# Reading a Nanobody Interface with ClpS

The starting design is a 117-residue nanobody that rests its CDR2 and CDR3 loops on a largely helical face of its target, a ClpS core domain-containing adaptor protein from unclassified Acidobacteriota.

Target sequence: MAGTTLDTDIDRSAKDDLSKLYHVIILNDDDHTFEYVIEMLQAIFGLPYATALAHTVEADSTGSSIVFTTTLKEAEHKRDQIHAYGPDWRLPHSRGSVAALVERAK

Starting binder: QLQLVESGGGLVQAGGSMRLSCAASGSIDGKGFGWHRQAPGKQRELVAAIGRSKALYDDSVKGRFTISRDNTKNTVYLQMNSLKVEDTAVYYCARLDFSLPSSFSYWGQGTQVTVSS

This is the structural model for those sequences.
């Protein structure tokens, strides 16, 4: 009996659950201080200070930084947490969060 | 291999100013750098870090020190104003290595800064 399920949504969900990994990437901007980005990375990802500093400076120096690598669902949740972190109180004209992307790892 | 050479240290009276230089043997474009210091008997501590355009400062030096860079001269600077006896240390320059657990590499030899009262 050909009981094969070929629903592409089911197959994609299973592949996402089976260990495909995704990068969470922050993008540089001029609306957030280094202090904000370090605080945000520590709060959302629990990173040690030295690691958060390295990502923060990397984003400024190169345009972006891969700050976390995980499953798709968790990566999307973390991106949403970044987008919800809000403006930088140190900068009167900061209006929102750092931009973040989710990208499949290799 | 990248080499970093610090210069500009010496003896200075409290309240004085000094500028340190960190000369790189190659291009500094696209790289991050930090100034660290180590007082006798203490751990090395980050004083300031710089990316392309933004900087971070330890709270103890904020408002007194300024990190800067000149990519055409492949040089990173630390301007130190309103120096205190507590700023006495060997000052080191290092490149931020985004892939290493320690975050900094290619340490220079250091330059002594001594602040007298």
């Amino acid at each position: 009996m050909a009981g094969t399920t070929l629903d592409t949504d089911i197959d994609r969900s299973a592949k996402d659950d089976l260990s495909k990994l995704y990068h969470v990437i922050i993008l540089n901007d001029d609306d957030h201080t280094f202090e904000y980005v370090i605080e945000m990375l520590q709060a959302i990802f629990g990173l040690p200070y030295a690691t958060a500093l390295a990502h923060t400076v990397e984003a400024d120096s190169t345009g972006s930084s891969i700050v976390f690598t995980t499953t798709l669902k968790e990566a999307e949740h973390k991106r949403d947490q970044i987008h919800a972190y809000g403006p930088d109180w140190r900068l009167p004209h900061s209006r929102g969060s750092v931009a973040a992307l989710v990208e499949r790892a290799k | 291999q990248l080499q970093l050479v610090e210069s500009g240290g010496g003896l200075v009276q409290a309240g004085g100013s000094m500028r340190l230089s960190c000369a790189a043997s190659g291009s500094i474009d696209g790289k991050g750098f930090g100034w660290h210091r180590q007082a006798p008997g203490k751990q090395r501590e980050l004083v300031a870090a710089i990316g392309r355009s933004k900087a971070l400062y330890d709270d103890s030096v904020k408002g007194r020190f300024t990190i800067s860079r000149d990519n055409t001269k492949n040089t990173v600077y630390l301007q130190m104003n309103s120096l205190k006896v507590e700023d006495t240390a060997v000052y080191y320059c290092a490149r931020l290595d985004f892939s290493l657990p320690s975050s900094f590499s290619y340490w220079g030899q250091g330059t002594q800064v001594t602040v007298s009262s």

Numbering is sequential along each chain, with no antibody scheme. Binder R52, S53 and K54 in CDR2 hydrogen-bond to target D60. Binder L56 lies against target F34, E35 and I38, and framework K62 forms a salt bridge with target E35. In CDR3, L96, F98 and F104 cover target L53, A54, V57 and E58.

All structures and binding outcomes here are computed predictions, not experimental measurements. Each round edits the best design so far, called the parent.

## CDR3 against the target helix

Round 1. Binder F98 rests on target V57 and E58. Is F98R worth pursuing for binding?

Prediction: No, it is expected to bind worse, so the parent stays. R98 touches target A54 and H55 and makes a salt bridge with E58. The charge pair may not repay the cost of confining a flexible side chain and removing its water.

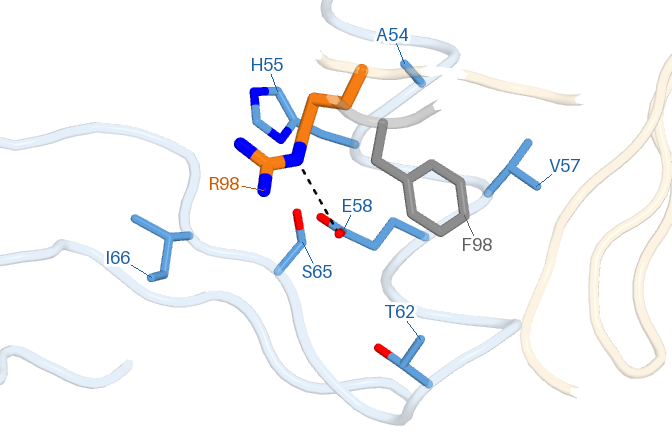
F98R near target A54, H55, V57 and E58, with the old side chain gray, the new one orange and target residues blue. Only one of the repeated predictions is pictured each time, with dashes for its possible hydrogen bonds; some don't hold up in repeat predictions, and the text doesn't count them.

## CDR2 and the surroundings of target D60

Round 2. Binder G30 grazes target S61 and T62, binder I50 grazes target V57, and binder R52 holds target D60 and S61. Is G30L/I50F/R52F an improvement over the parent?

Prediction: No, it is a large step backward and is dropped. The variant cannot be placed reliably on the target. Added bulk may crowd the interface, but no single edit can be blamed.

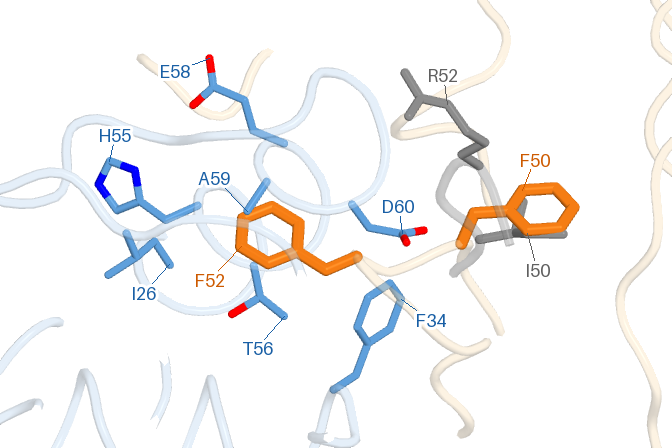
R52F and I50F, overlaid on the parent's pose, near target F34, E58 and D60.

Round 3. Binder K54 hydrogen-bonds to the backbone of target D29 and H32 and contacts F34 and D60, while binder L56 covers target F34, E35 and I38. True or false: with K54I/L56N, predicted binding falls below the parent's.

Prediction: True, it falls far below, and the parent stays. No dependable bound arrangement emerges. Isoleucine cannot donate lysine's side-chain hydrogen bonds, and asparagine is a poor match for a nonpolar patch, so either edit could contribute.

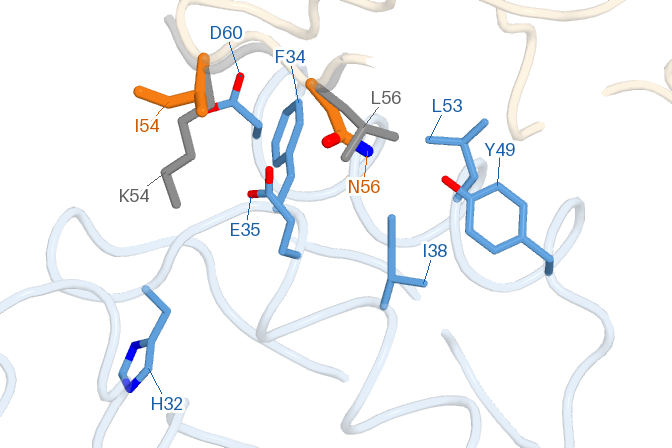
K54I/L56N, overlaid on the parent's pose, near target H32, F34, I38 and D60.

Round 4. Binder S53 hydrogen-bonds to target D60, binder K54 reaches target D29 and H32, and binder F98 covers target V57 and E58. Is S53K/K54Y/F98V predicted to bind more strongly?

Prediction: No, it appears to bind more weakly and is set aside. K53 forms a salt bridge with target D30, Y54 hydrogen-bonds to that same residue, and V98 meets target A54, H55 and E58. These gains may not replace the lost side-chain bonds to target D29, H32 and D60.

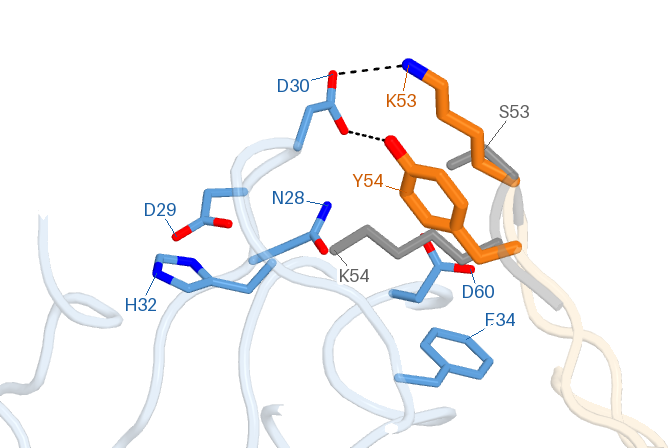
K54Y and S53K beside target D29, D30, H32, F34 and D60.

Round 5. Binder R52 lies along target D60 and S61, and binder F98 along target V57 and E58. Does R52V/F98K give the target a stronger predicted partner?

Prediction: No, a weaker one, so neither edit is kept. V52 retains the backbone bond to target D60 but stops packing against it, while K98 pairs with target E58. As in round 1, a positive charge at 98 seems a poor trade, although its effect is not isolated here.

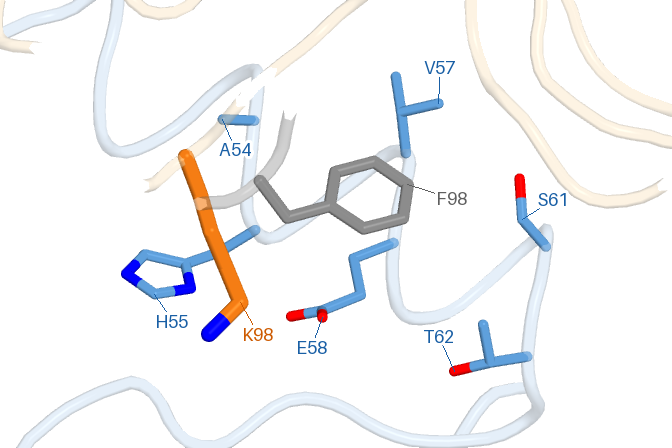
F98K beside target V57 and E58.

## Along the helix from target Y49 to E58

Round 6. Binder L56 touches target F34, E35 and I38. Binder S102 has no lasting contact, and S103 skims target A50 and A54. Is L56F/S102L/S103D worth pursuing for binding?

Prediction: No, its modelled binding is worse, and the parent stays. F56 trades target E35 for Y49 and L53, L102 reaches target A50, and D103 finds no stable partner. The wider nonpolar contact does not explain the decline, and the edits cannot be separated.

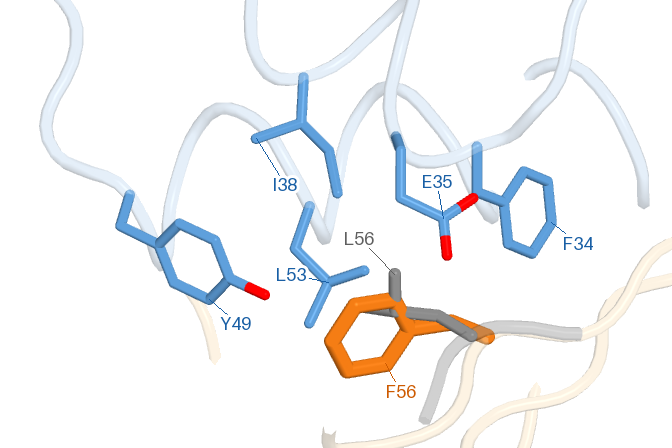
L56F among target F34, E35, I38, Y49 and L53.

Round 7. Binder F98 still sits on target V57 and E58. Is F98I an improvement over the parent?

Prediction: Yes, predicted binding improves, and this becomes the parent. I98 settles on target A54 and H55, while binder L96 gains target E58. Arginine also reached A54 and H55 without benefit, so the gain probably reflects a compact, uncharged side chain fitting the helix better.

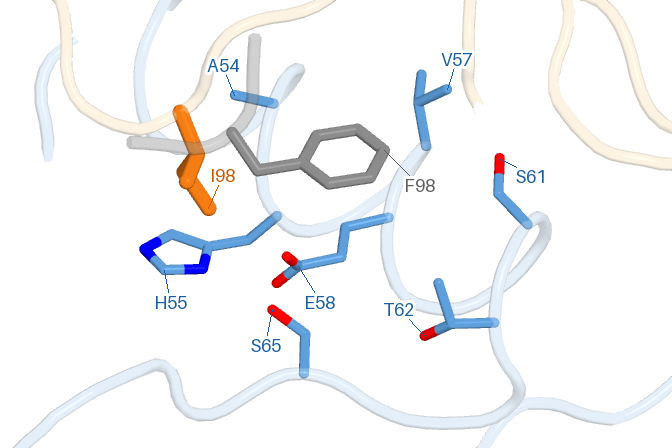
F98I beside target A54, H55, V57 and E58.

Round 8. Binder S102 now brushes target A50, while binder S103 rests on that alanine and hydrogen-bonds to its backbone. True or false: with S102E/S103P, the binder is no longer expected to bind as well as the parent.

Prediction: False, it should bind about as well, and the parent stays. E102 makes no lasting contact, and P103 lies on target A50 and A54. Proline's packing may offset the lost hydrogen bond.

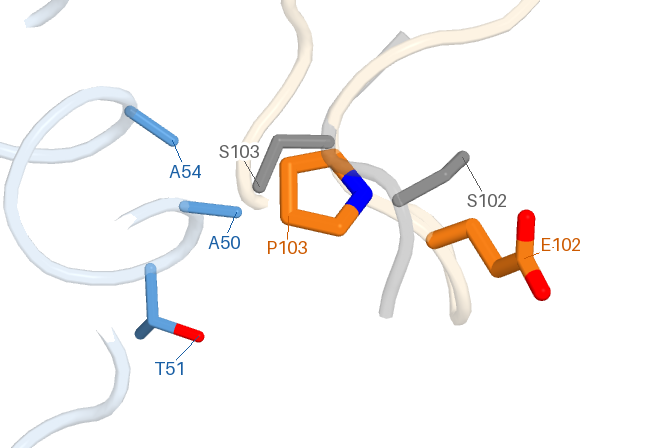
S102E/S103P near target A50, T51 and A54.

Round 9. Binder P101 only skims target A50. Is P101G predicted to bind more strongly?

Prediction: No, it appears weaker, so proline stays. G101 has no stable contact, binder L56 loses target L53, and binder L96 loses target E58. Those two contacts also vanish harmlessly in round 8, so a more flexible CDR3 is the likelier explanation.

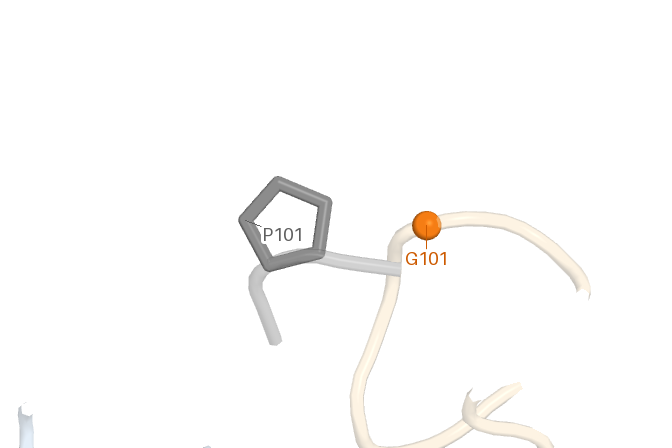
P101G, with the parent overlaid on the variant's pose and no target residue close enough to draw.

Round 10. Binder G32 lightly touches target V57 and S61, and binder S103 bonds to target A50. Would G32S/S103D make a stronger predicted partner?

Prediction: No, a far weaker one, and it is dropped. S32 hydrogen-bonds to target S61 and the backbone of V57, but D103 leaves target A50, and binder L96 loses target A54 and E58. Either edit may unsettle CDR3 enough to outweigh the new bonds.

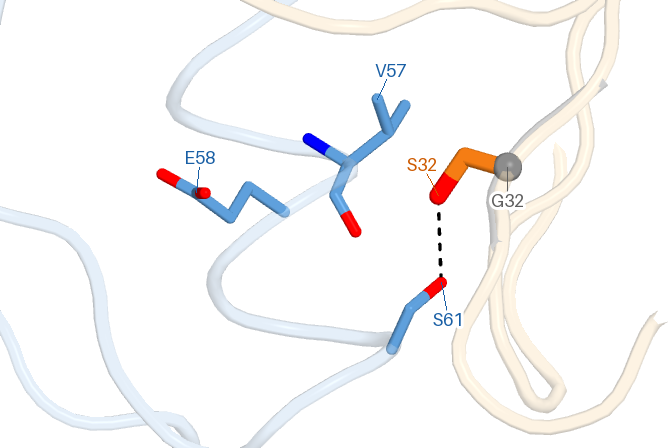
G32S beside target V57, E58 and S61.

Round 11. Binder L96 covers target A54, V57 and E58, and binder S103 holds target A50. Is L96G/S103E worth pursuing for binding?

Prediction: No, computed binding is far worse, and the parent stays. G96 makes no lasting contact, E103 lies on target A50 and A54 without serine's hydrogen bond, and binder F104 loses target L53. Removing leucine plausibly leaves a cavity, though the added charge may also hurt.

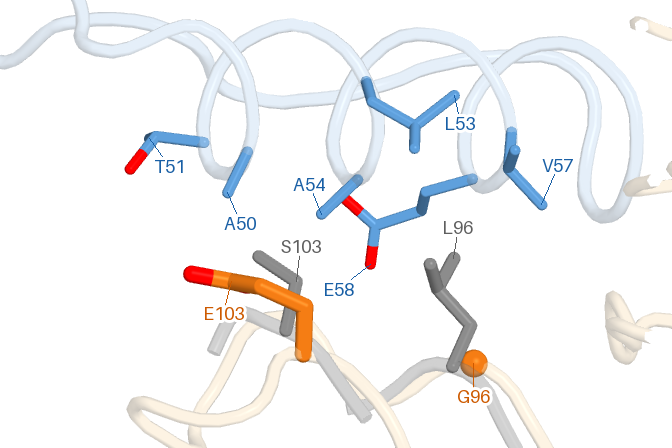
L96G/S103E near target A50, L53, A54, V57 and E58.

## The loops around target V57 and S61

Round 12. Binder A49 and G51 graze target F34 and V57, with the glycine also near target D60 and S61. Binder S53 bonds through its backbone to target D60. Is A49W/G51Y/S53K an improvement over the parent?

Prediction: No, it is a large step backward and is discarded. No trustworthy pose is found. Two large aromatic groups probably cannot fit where such small residues sit, although lysine's part is unknown.

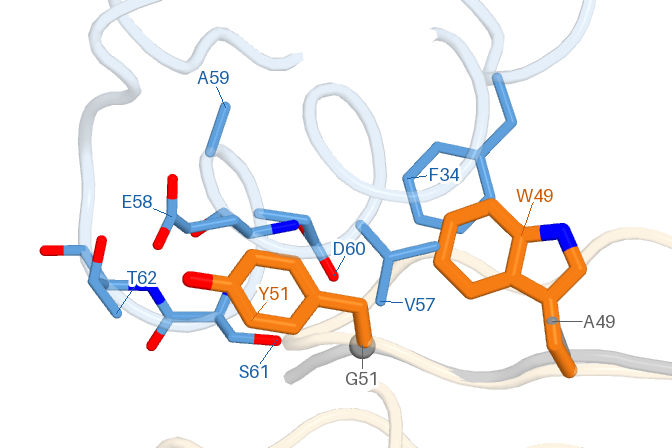
G51Y and A49W, overlaid on the parent's pose, near target F34, V57, D60 and S61.

Round 13. Binder G30 brushes target S61 and T62. True or false: with G30T, predicted binding drops below the parent's.

Prediction: False, it is about the same, and the parent stays. T30 touches the same residues just as lightly, suggesting an edge position with some room but little to gain.

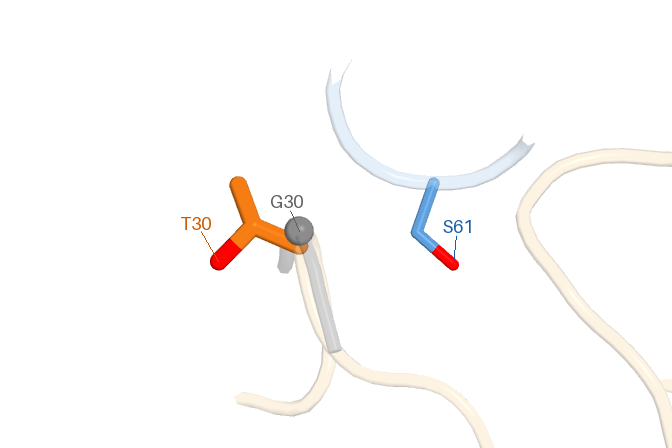
G30T beside target S61.

Round 14. Binder R52 engages target D60 and S61, binder L96 covers target A54, V57 and E58, and binder I98 meets target A54 and H55. Is R52L/L96F/I98V predicted to bind more strongly?

Prediction: Yes, it appears stronger and becomes the parent. F96 spans target L53, A54 and V57, V98 covers target A54, H55 and E58, and L52 keeps target D60 but loses S61. Binder L56 and F104 give up target L53. A larger ring beside a smaller branched residue may fit the helix well, though no edit is tested alone.

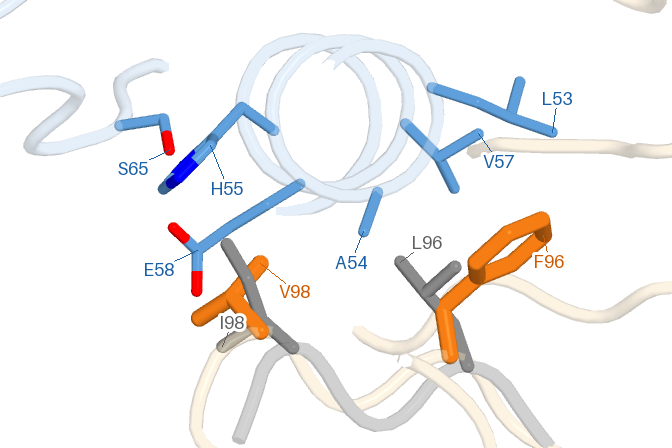
L96F and I98V against target L53, A54, H55, V57 and E58.

Round 15. Binder L52 contacts target D60, while binder F104 now has no stable partner. Does L52R/F104Y give the target a stronger predicted partner?

Prediction: Yes, a stronger one, and both edits carry forward. R52 again rests on target S61 and hydrogen-bonds to its backbone. Y104 only grazes target L53, and binder S103 loses its bond to target A50. The restored arginine contacts offer a plausible reason, but tyrosine may contribute too.

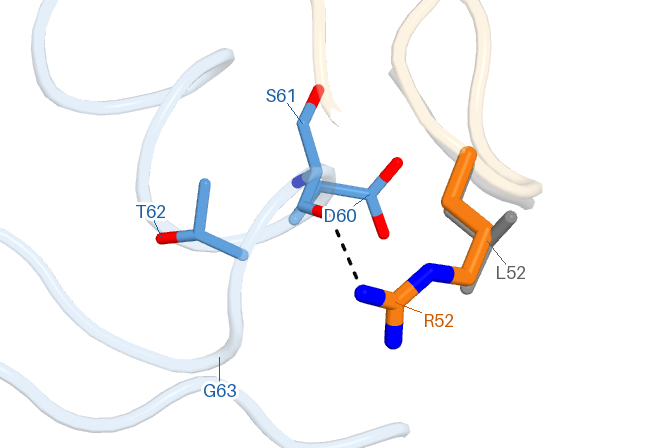
L52R beside target D60, S61, T62 and G63.

Round 16. Binder G32 skims target V57 and S61, and binder A49 skims target F34, L53 and V57. Is G32A/A49L worth pursuing for binding?

Prediction: No, it is expected to bind worse, so the parent stays. A32 remains a light contact, and L49 presses on target F34 and V57, but binder S53 and K54 lose their hydrogen bonds to target D60. The added bulk may lever CDR2 out of place.

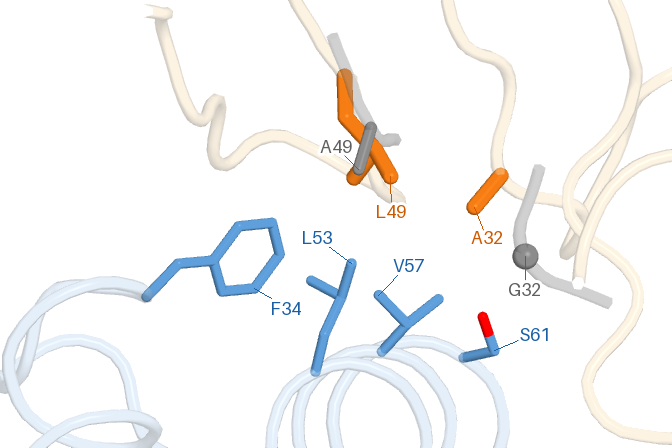
G32A/A49L near target F34, L53, V57 and S61.

## The interface as a whole

The best design comes from round 15. It differs from the start by L96F/F98V/F104Y and is predicted to bind far better, with a confidently modelled interface.

Final binder: QLQLVESGGGLVQAGGSMRLSCAASGSIDGKGFGWHRQAPGKQRELVAAIGRSKALYDDSVKGRFTISRDNTKNTVYLQMNSLKVEDTAVYYCARFDVSLPSSYSYWGQGTQVTVSS

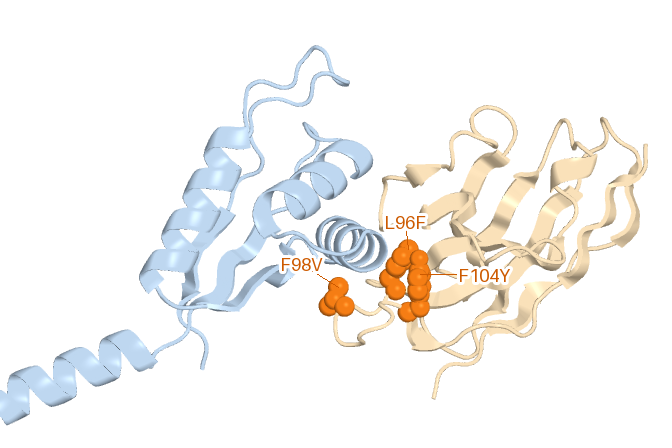
The final complex, with the target pale blue, the binder pale orange and side chains that differ from the start as orange spheres.

The predictions favor a polar anchor beside a closely fitted nonpolar patch. Binder R52, S53 and K54 form the anchor around target D60, with arginine also bonding to target S61 and lysine to target N28, D29 and H32. Nearby, binder L56 covers target F34, and binder K62, never edited, pairs with target E35.

On the helix from target L53 to E58, the favored combination is aromatic F96 with a small, branched hydrophobic residue at binder 98. Binder L46 and S103 add packing on target L53 and A50 respectively. Proline is favored over glycine at binder 101, while the separate value of Y104 is unknown.

The predictions argue against a positive charge at binder 98, even when it makes a salt bridge. Less certainly, because the edits come in groups, they also disfavor enlarging binder G32 or residues 49 to 51, replacing S53, K54 or L56, removing the side chain at 96, and placing an acid at 103. New contacts appear worthwhile only when the anchor and the helix packing both survive.